Nanobody designs against a Bacillaceae glutaredoxin

The target is glutaredoxin from Bacillaceae: MTEKSWVLLEDNQFILYSRARCPLCDEAKVILEEVKRESGIGYKEIDIHSDDVLLEKFALMIPVIEWKEEIVQYGKADKSALNGLLQK

The starting nanobody, numbered sequentially along its chain, is: QVQLQESGGGLVQPGGSLRLSCAASGFNIEDDYMYWVRQAPEKGLEWVSTIQGEEAPTYYKESVKGRFTVSRDNAKNTLYLQMNSLKPEDAAQYYCATYIVDEDGDMIFYRGQGTQVTVSS

Backbone model:
């Protein structure tokens, strides 16, 4: 029975705000893929140019990683810190 | 060595217009995302507009849509911001900017010295 796993997946997913031509965004994706392989916790990537509101929020701080509706990292991603959020 | 030099700022009355220029060297502006940002006294940097690539999609913060137009001249490697219907809340130091990758692979949001826009009656 996997009924509750759907609810948990929707609540337990990182969001990566990024753009093309962004080496730090590429690095963040590598780290999030590693976290996913090790923990099963995935992420969703959103291009900030898809919405002017996202550009207004994040253009000066990409990449941005969101967890449980809060910004937890921006700029250079830190795998240990992300794993720490999962241990709480 | 990346350099950005803004010019064209000044004093204008509400409703007036200004055209800012940003002369770039050390890279080709057509190959990258270029930004206009601004900073009012004792406030943080605020994103204003972005232009990208050939075909040059443009993006604007909501409060400047319809009043500001970003453009570029690739032959002159120069970015422009046409500002119409200026309001007191548009008064700020305006910078052109881009992300550059440093020696360690980190991205730095690099901006020029800026140009001052003052809107007052």
């Amino acid at each position: 029975m996997t009924e509750k796993s759907w609810v948990l997946l929707e609540d337990n997913q990182f969001i990566l705000y990024s753009r093309a031509r962004c080496p730090l965004c590429d690095e963040a994706k590598v780290i999030l893929e590693e976290v996913k392989r090790e923990s099963g916790i995935g992420y969703k990537e959103i291009d900030i140019h898809s919405d002017d509101v996202l550009l207004e929020k994040f253009a000066l701080m990409i990449p941005v990683i969101e967890w449980k509706e809060e910004i937890v990292q921006y700029g250079k991603a830190d795998k240990s810190a992300l794993n720490g959020l999962l241990q709480k | 060595q990346v350099q950005l030099q803004e010019s064209g700022g000044g004093l204008v009355q509400p409703g007036g217009s200004l055209r800012l220029s940003c002369a770039a060297s050390g890279f080709n502006i057509e190959d990258d995302y270029m930004y206009w940002v601004r900073q009012a006294p004792e406030k943080g940097l605020e994103w204003v507009s972005t232009i990208q690539g050939e075909e040059a999609p443009t993006y604007y913060k909501e409060s400047v849509k319809g009043r500001f137009t970003v453009s570029r001249d690739n032959a002159k490697n120069t970015l422009y911001l046409q500002m119409n219907s200026l309001k007191p809340e548009d008064a700020a130091q305006y910078y052109c900017a881009t992300y550059i990758v440093d020696e360690d692979g980190d991205m730095i949001f690099y901006r020029g010295q800026g140009t001052q826009v003052t809107v007052s009656s």

All structures and binding outcomes here are computed predictions, not measurements.

Good or bad for binding: D32A, which removes a CDR1 aspartate that only grazes the target's R19 and R21? Bad, the prediction says, so the starting design remains the parent sequence. The alanine makes no lasting contact. A negative charge near two arginines probably helps even without close packing.

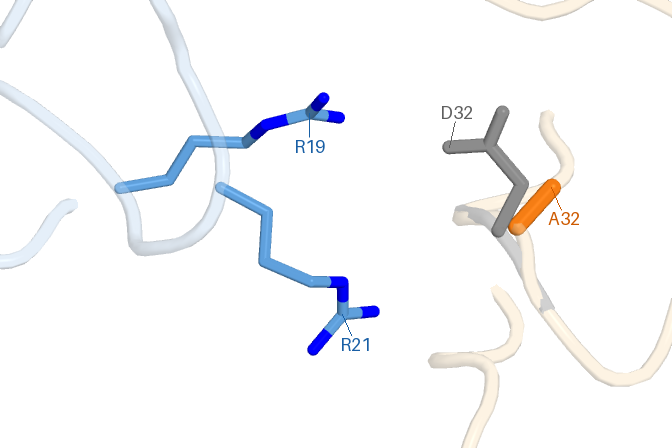
D32A is shown with the old side chain in gray, the new one in orange, and target R19 and R21 in blue. These views use one predicted model apiece and draw its polar contacts as dashes; only those that persist from model to model count as bonds in the text.

Would D106L, which replaces the CDR3 aspartate paired with the target's K76, hurt the binder's grip? Yes, it is predicted to weaken binding greatly. The binder can no longer be placed reliably on the target, plausibly because uncharged leucine cannot keep the salt bridge.

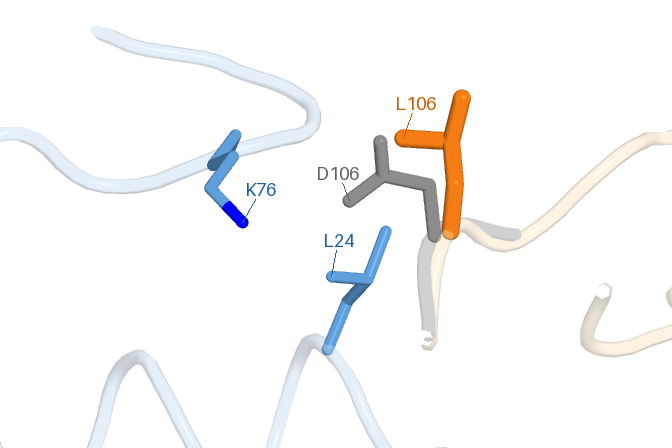
D106L is shown with target L24 and K76.

How do G53D in CDR2 and E103Y in CDR3, at two positions without steady target contacts, change affinity? They are predicted to raise it, and this design becomes the parent sequence. D53 lies against the target's R21 and forms a salt bridge with it, while Y103 finds no regular partner. Elsewhere, binder E62 gains a backbone hydrogen bond with target E56 but also nears the like charge of target D52. The salt bridge is an appealing explanation, though the two changes cannot be judged separately.

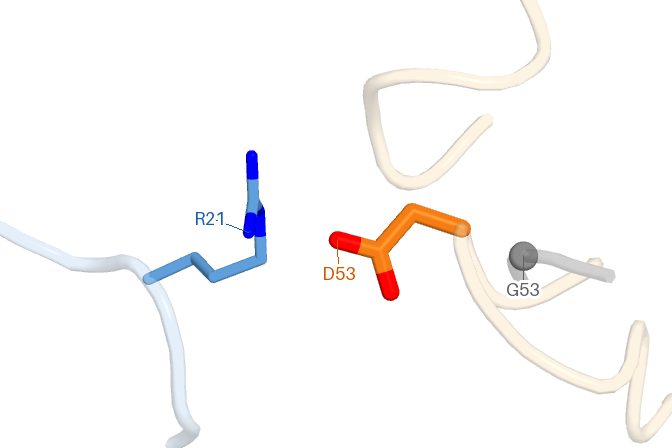
G53D is shown with target R21.

Binder Y99 in CDR3 hydrogen-bonds to the backbone of target A59, L60 and M61 and rests against L60 and I62. Does Y99W improve, impair or maintain binding? It likely impairs it in the model. Tryptophan keeps the nonpolar contacts but loses the hydrogen bonds, which suggests that a larger ring cannot make up for tyrosine's hydroxyl.

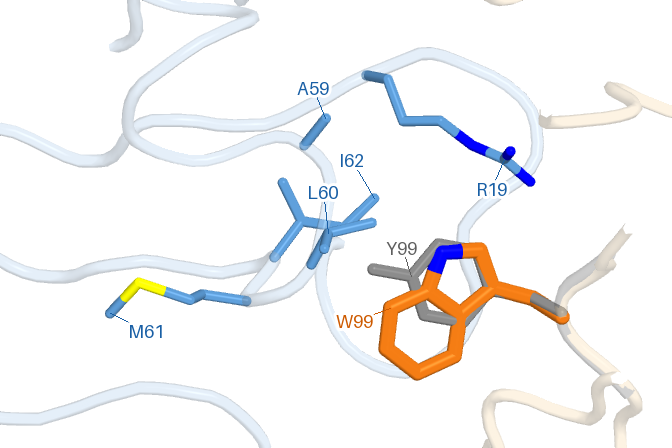
Y99W is shown with target R19, A59, L60, M61 and I62.

D53G removes the aspartate paired with target R21, and I100L alters a CDR3 residue with no stable contact. Does a design with both retain less affinity than the parent sequence? Yes, it is expected to retain less. Neither new residue engages the target, and binder E62 loses its hydrogen bond with target E56 and its closeness to D52. This again points to a useful D53, although I100L may share in the loss.

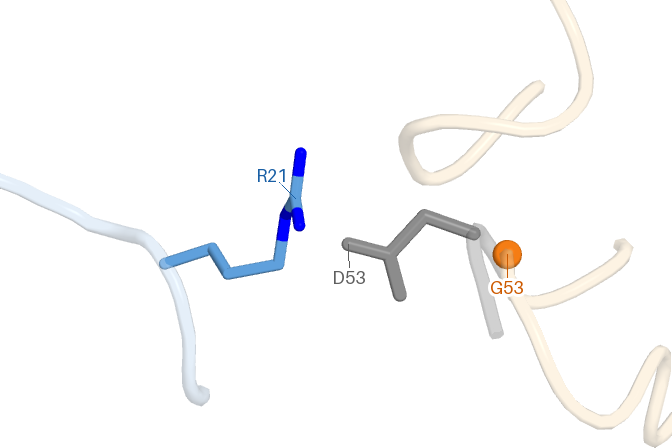
D53G is shown with target R21.

Binder Y33 in CDR1 lies against target R19, R21 and H49, while T50 in CDR2 just brushes that histidine. Good or bad for binding: Y33N with T50S? Very bad, by prediction, and no dependable binding arrangement emerges. Asparagine, short and neutral, may give up the ring's packing and offer the arginines little in return, but the effect of T50S is not isolated.

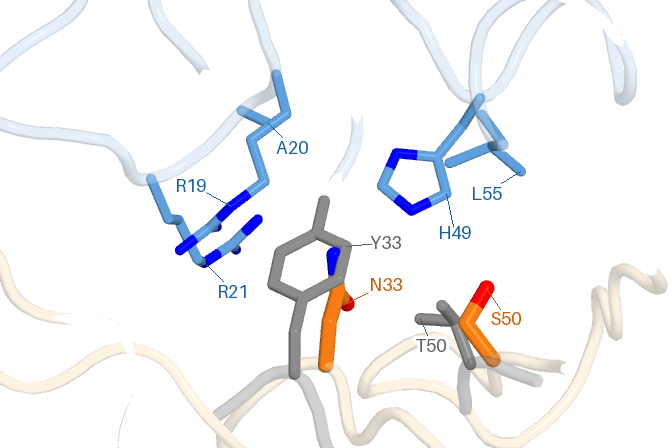
Y33N and T50S are shown with target R19, A20, R21, H49 and L55.

In the current parent sequence, binder D32 forms a salt bridge with target R19. Would D32E hurt the binder's grip? Yes, modelled binding weakens. Glutamate carries the same charge but holds no steady contact, so its extra carbon probably puts the carboxylate out of position.

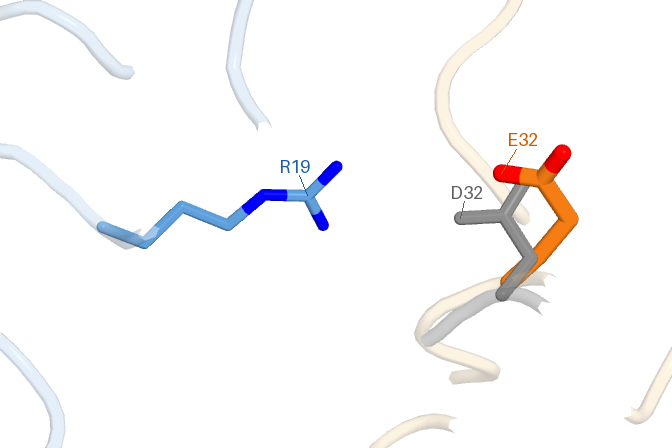
D32E is shown with target R19.

How does D106E, which lengthens the acidic side chain paired with target K76, change affinity? It probably lowers it, according to the prediction. Glutamate still forms the salt bridge, so the contacts do not explain the drop. One possibility is that a more flexible side chain costs more to hold in place.

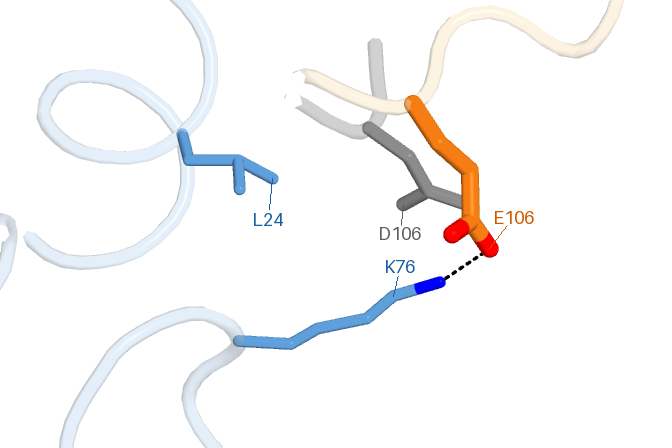
D106E is shown with target L24 and K76.

Binder D32 pairs with target R19, and its neighbour Y33 covers target R19, R21 and H49. Does D32Y with Y33A improve, impair or maintain binding? It is expected to impair it severely, leaving no trustworthy model of the complex. Losing a charge pair and a packing surface together probably leaves CDR1 poorly matched to this basic patch, though each change's share is unknown.

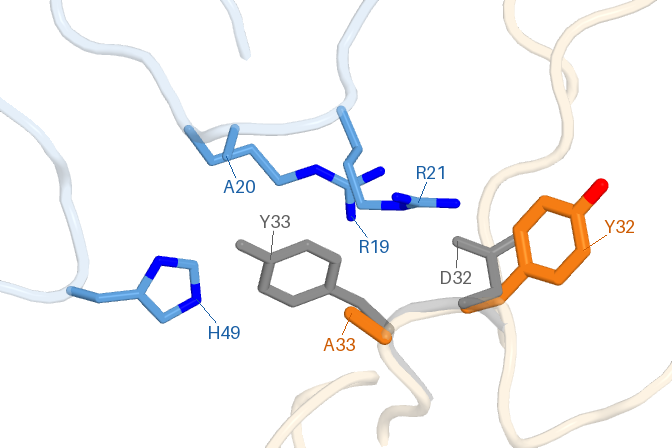
Y33A and D32Y, laid onto the earlier design's pose, are shown with target R19, A20, R21 and H49.

Binder Y35 in CDR1 hydrogen-bonds to target R19, and Y59 in CDR2 sits against target H49 and L55. Does a design with Y35F and Y59F retain less affinity than the parent sequence? Yes, it is predicted to retain far less, and its placement becomes uncertain. Each change removes only a hydroxyl. The one on Y35 is the likelier cause because it had a bonding partner, but this pair cannot establish that.

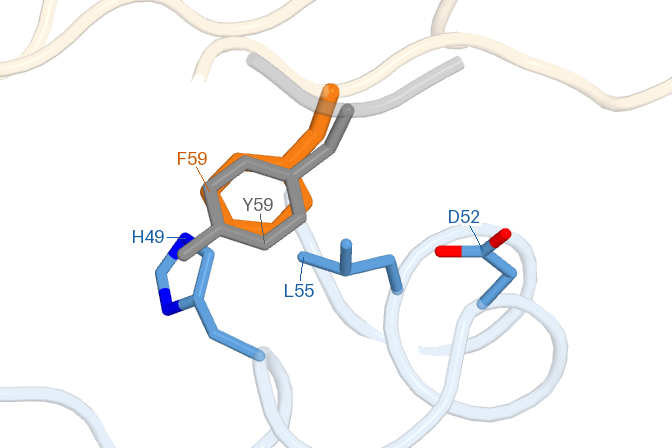
Y59F is shown with target H49, D52 and L55.

Good or bad for binding: Y99D, which puts a small acid in place of the tyrosine contacting the target loop from A59 to I62? Bad, as computed. D99 gains a salt bridge with target R19, but the backbone hydrogen bonds and packing disappear, and binder F109 loses touch with target L60. The new charge pair apparently cannot repay those losses.

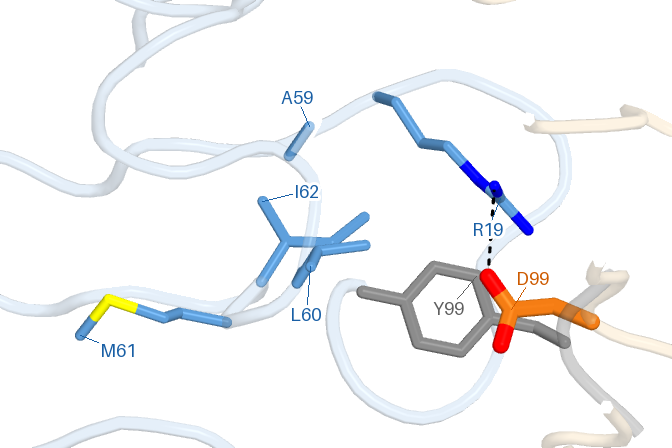
Y99D is shown with target R19, A59, L60, M61 and I62.

Would Y33F, which takes the hydroxyl off the ring lying against target R19, R21 and H49, hurt the binder's grip? No, predicted binding holds about steady, and the parent sequence stays as it is. Phenylalanine touches the same residues, and binder E62 no longer sits near the like charge of target D52. This hydroxyl seems dispensable.

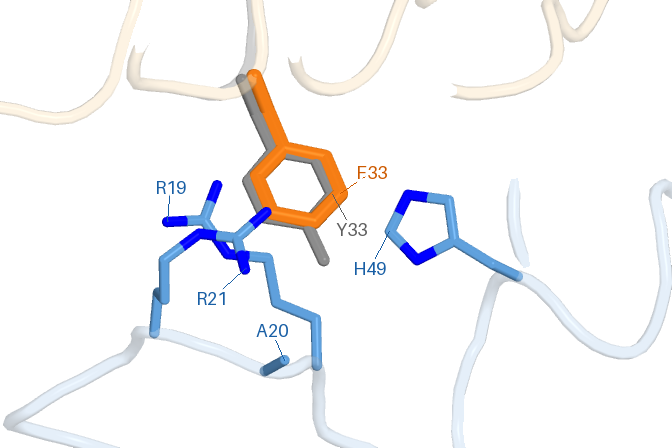
Y33F is shown with target R19, A20, R21 and H49.

How does Y33E, which swaps that same ring beside target R19, R21 and H49 for an acidic side chain, change affinity? It is predicted to raise it, and the change is carried forward. E33 gives up R21 but still packs against R19 and H49, adding a salt bridge to the former and a hydrogen bond to the latter. Binder Q52 now meets target H49, and binder K65 packs against target D52. Binder E62 loses both its hydrogen bond with target E56 and its closeness to D52. Glutamate seems long enough to preserve packing while complementing the patch's positive charge.

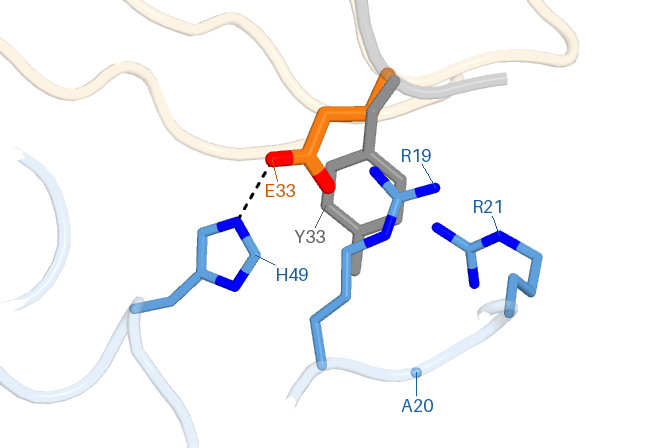
Y33E is shown with target R19, A20, R21 and H49.

Binder M107 in CDR3 lies across target C22, P23 and L24. Does M107V improve, impair or maintain binding? It likely impairs it sharply, with the prediction settling on no convincing complex. Valine is also nonpolar, but it is short and branched, and probably cannot follow this surface as flexible methionine does.

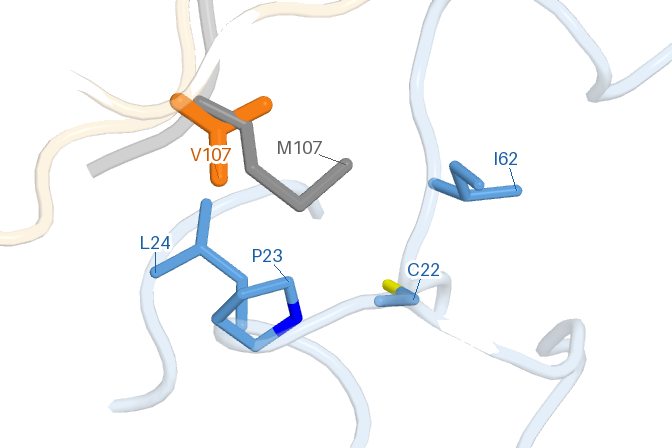
M107V, laid onto the earlier design's pose, is shown with target C22, P23, L24 and I62.

Does the V101Y design, which enlarges a CDR3 residue touching target P23, retain less affinity than the parent sequence? Yes, its computed affinity is lower. Tyrosine still touches P23 and gains no other partner. The contacts give no clear reason, though the added bulk may be awkward to accommodate.

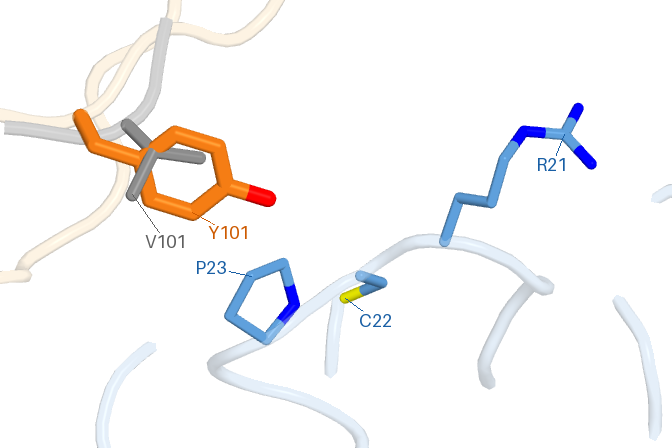
V101Y is shown with target R21, C22 and P23.

Good or bad for binding: E33W, which replaces the glutamate bonded to target R19 and H49? Very bad in the prediction, which cannot position the binder with confidence. Tryptophan cannot form the salt bridge. Since uncharged tyrosine and phenylalanine both fit here, its larger ring system is probably an additional problem.

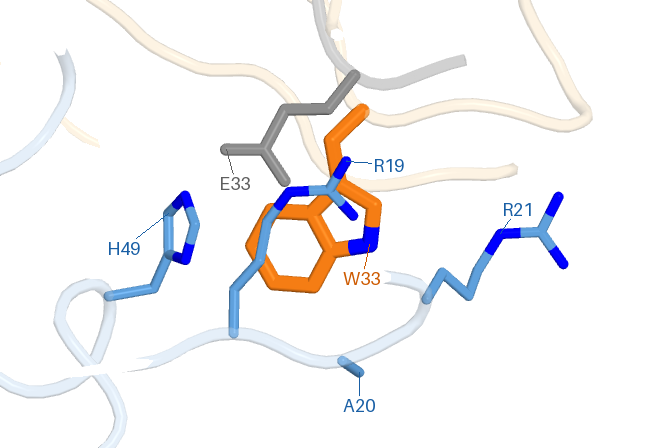
E33W is shown with target R19, A20, R21 and H49.

Would Y35W, which replaces the tyrosine hydrogen-bonded to target R19, hurt the binder's grip? Yes, it is expected to weaken binding greatly, and no reliable bound structure results. Tryptophan is bulkier and lacks the hydroxyl. Alongside the design containing Y35F, this suggests that the bond to R19 matters, although crowding could also contribute.

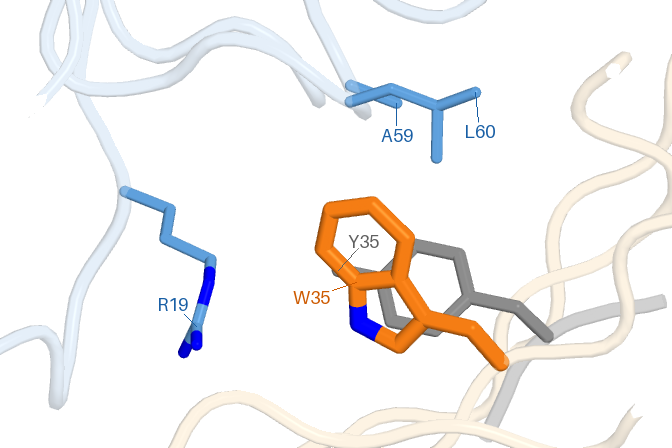
Y35W is shown with target R19, A59 and L60.

How does Y59H, which changes the CDR2 ring resting on target H49 and L55, affect affinity? It is predicted to raise it, and this design becomes the parent sequence. Histidine keeps both contacts and adds a hydrogen bond to target D52, while binder D31 regains a backbone hydrogen bond with target R21. The smaller ring probably presents a nitrogen to the aspartate without sacrificing packing.

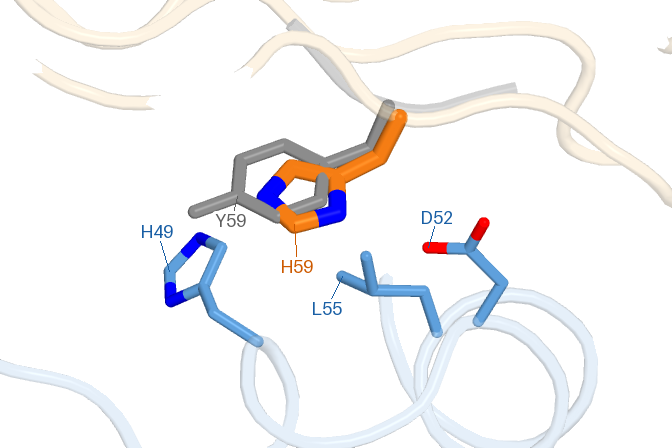
Y59H is shown with target H49, D52 and L55.

The best design overall carries Y33E, G53D, Y59H and E103Y, and is predicted to bind far better than the start, with a confidently modelled interface: QVQLQESGGGLVQPGGSLRLSCAASGFNIEDDEMYWVRQAPEKGLEWVSTIQDEEAPTHYKESVKGRFTVSRDNAKNTLYLQMNSLKPEDAAQYYCATYIVDYDGDMIFYRGQGTQVTVSS

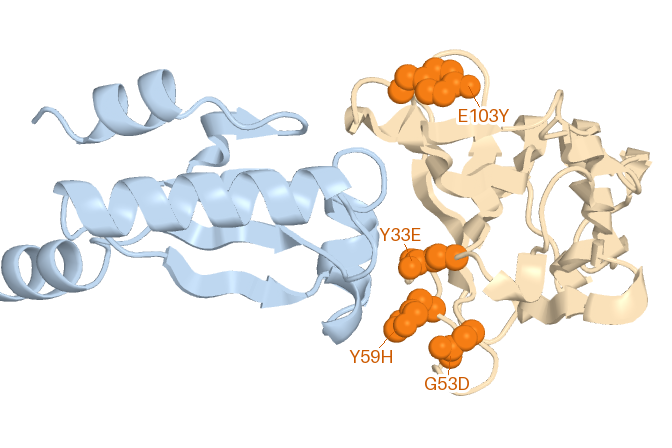
The final complex is shown with the target in pale blue, the binder in pale orange, and side chains that differ from the start as orange spheres.

What does this target want from a binder? Around its R19, R21 and H49, the predictions favor acids of suitable length: aspartate at binder position 32, which pairs with R21 in the final model, and glutamate at 33. Tyrosine at 35 adds a hydrogen bond to R19. Designs with aspartate at 53 also fare better, but that change is never isolated and has no steady contact in the final model. Elsewhere, the favored polar partners are binder H59 and K65 for target D52, binder K61 for target E56, and binder D106 for target K76.

The nonpolar surfaces appear to need a close fit. Binder Y99 combines packing on target L60 and I62 with a hydrogen bond to the backbone of A59. A long methionine at 107 and a compact valine at 101 cover the area around target P23. Binder V37, L45 and F109 also meet target L60, and binder W47 covers target L55, E56 and A59, though none of these is varied.

The predictions argue against tryptophan at 33, 35 or 99, tyrosine at 101, valine at 107, and removing or lengthening the aspartates at 32 and 106. They favor adding a polar bond where the new side chain also keeps most of the packing already in place.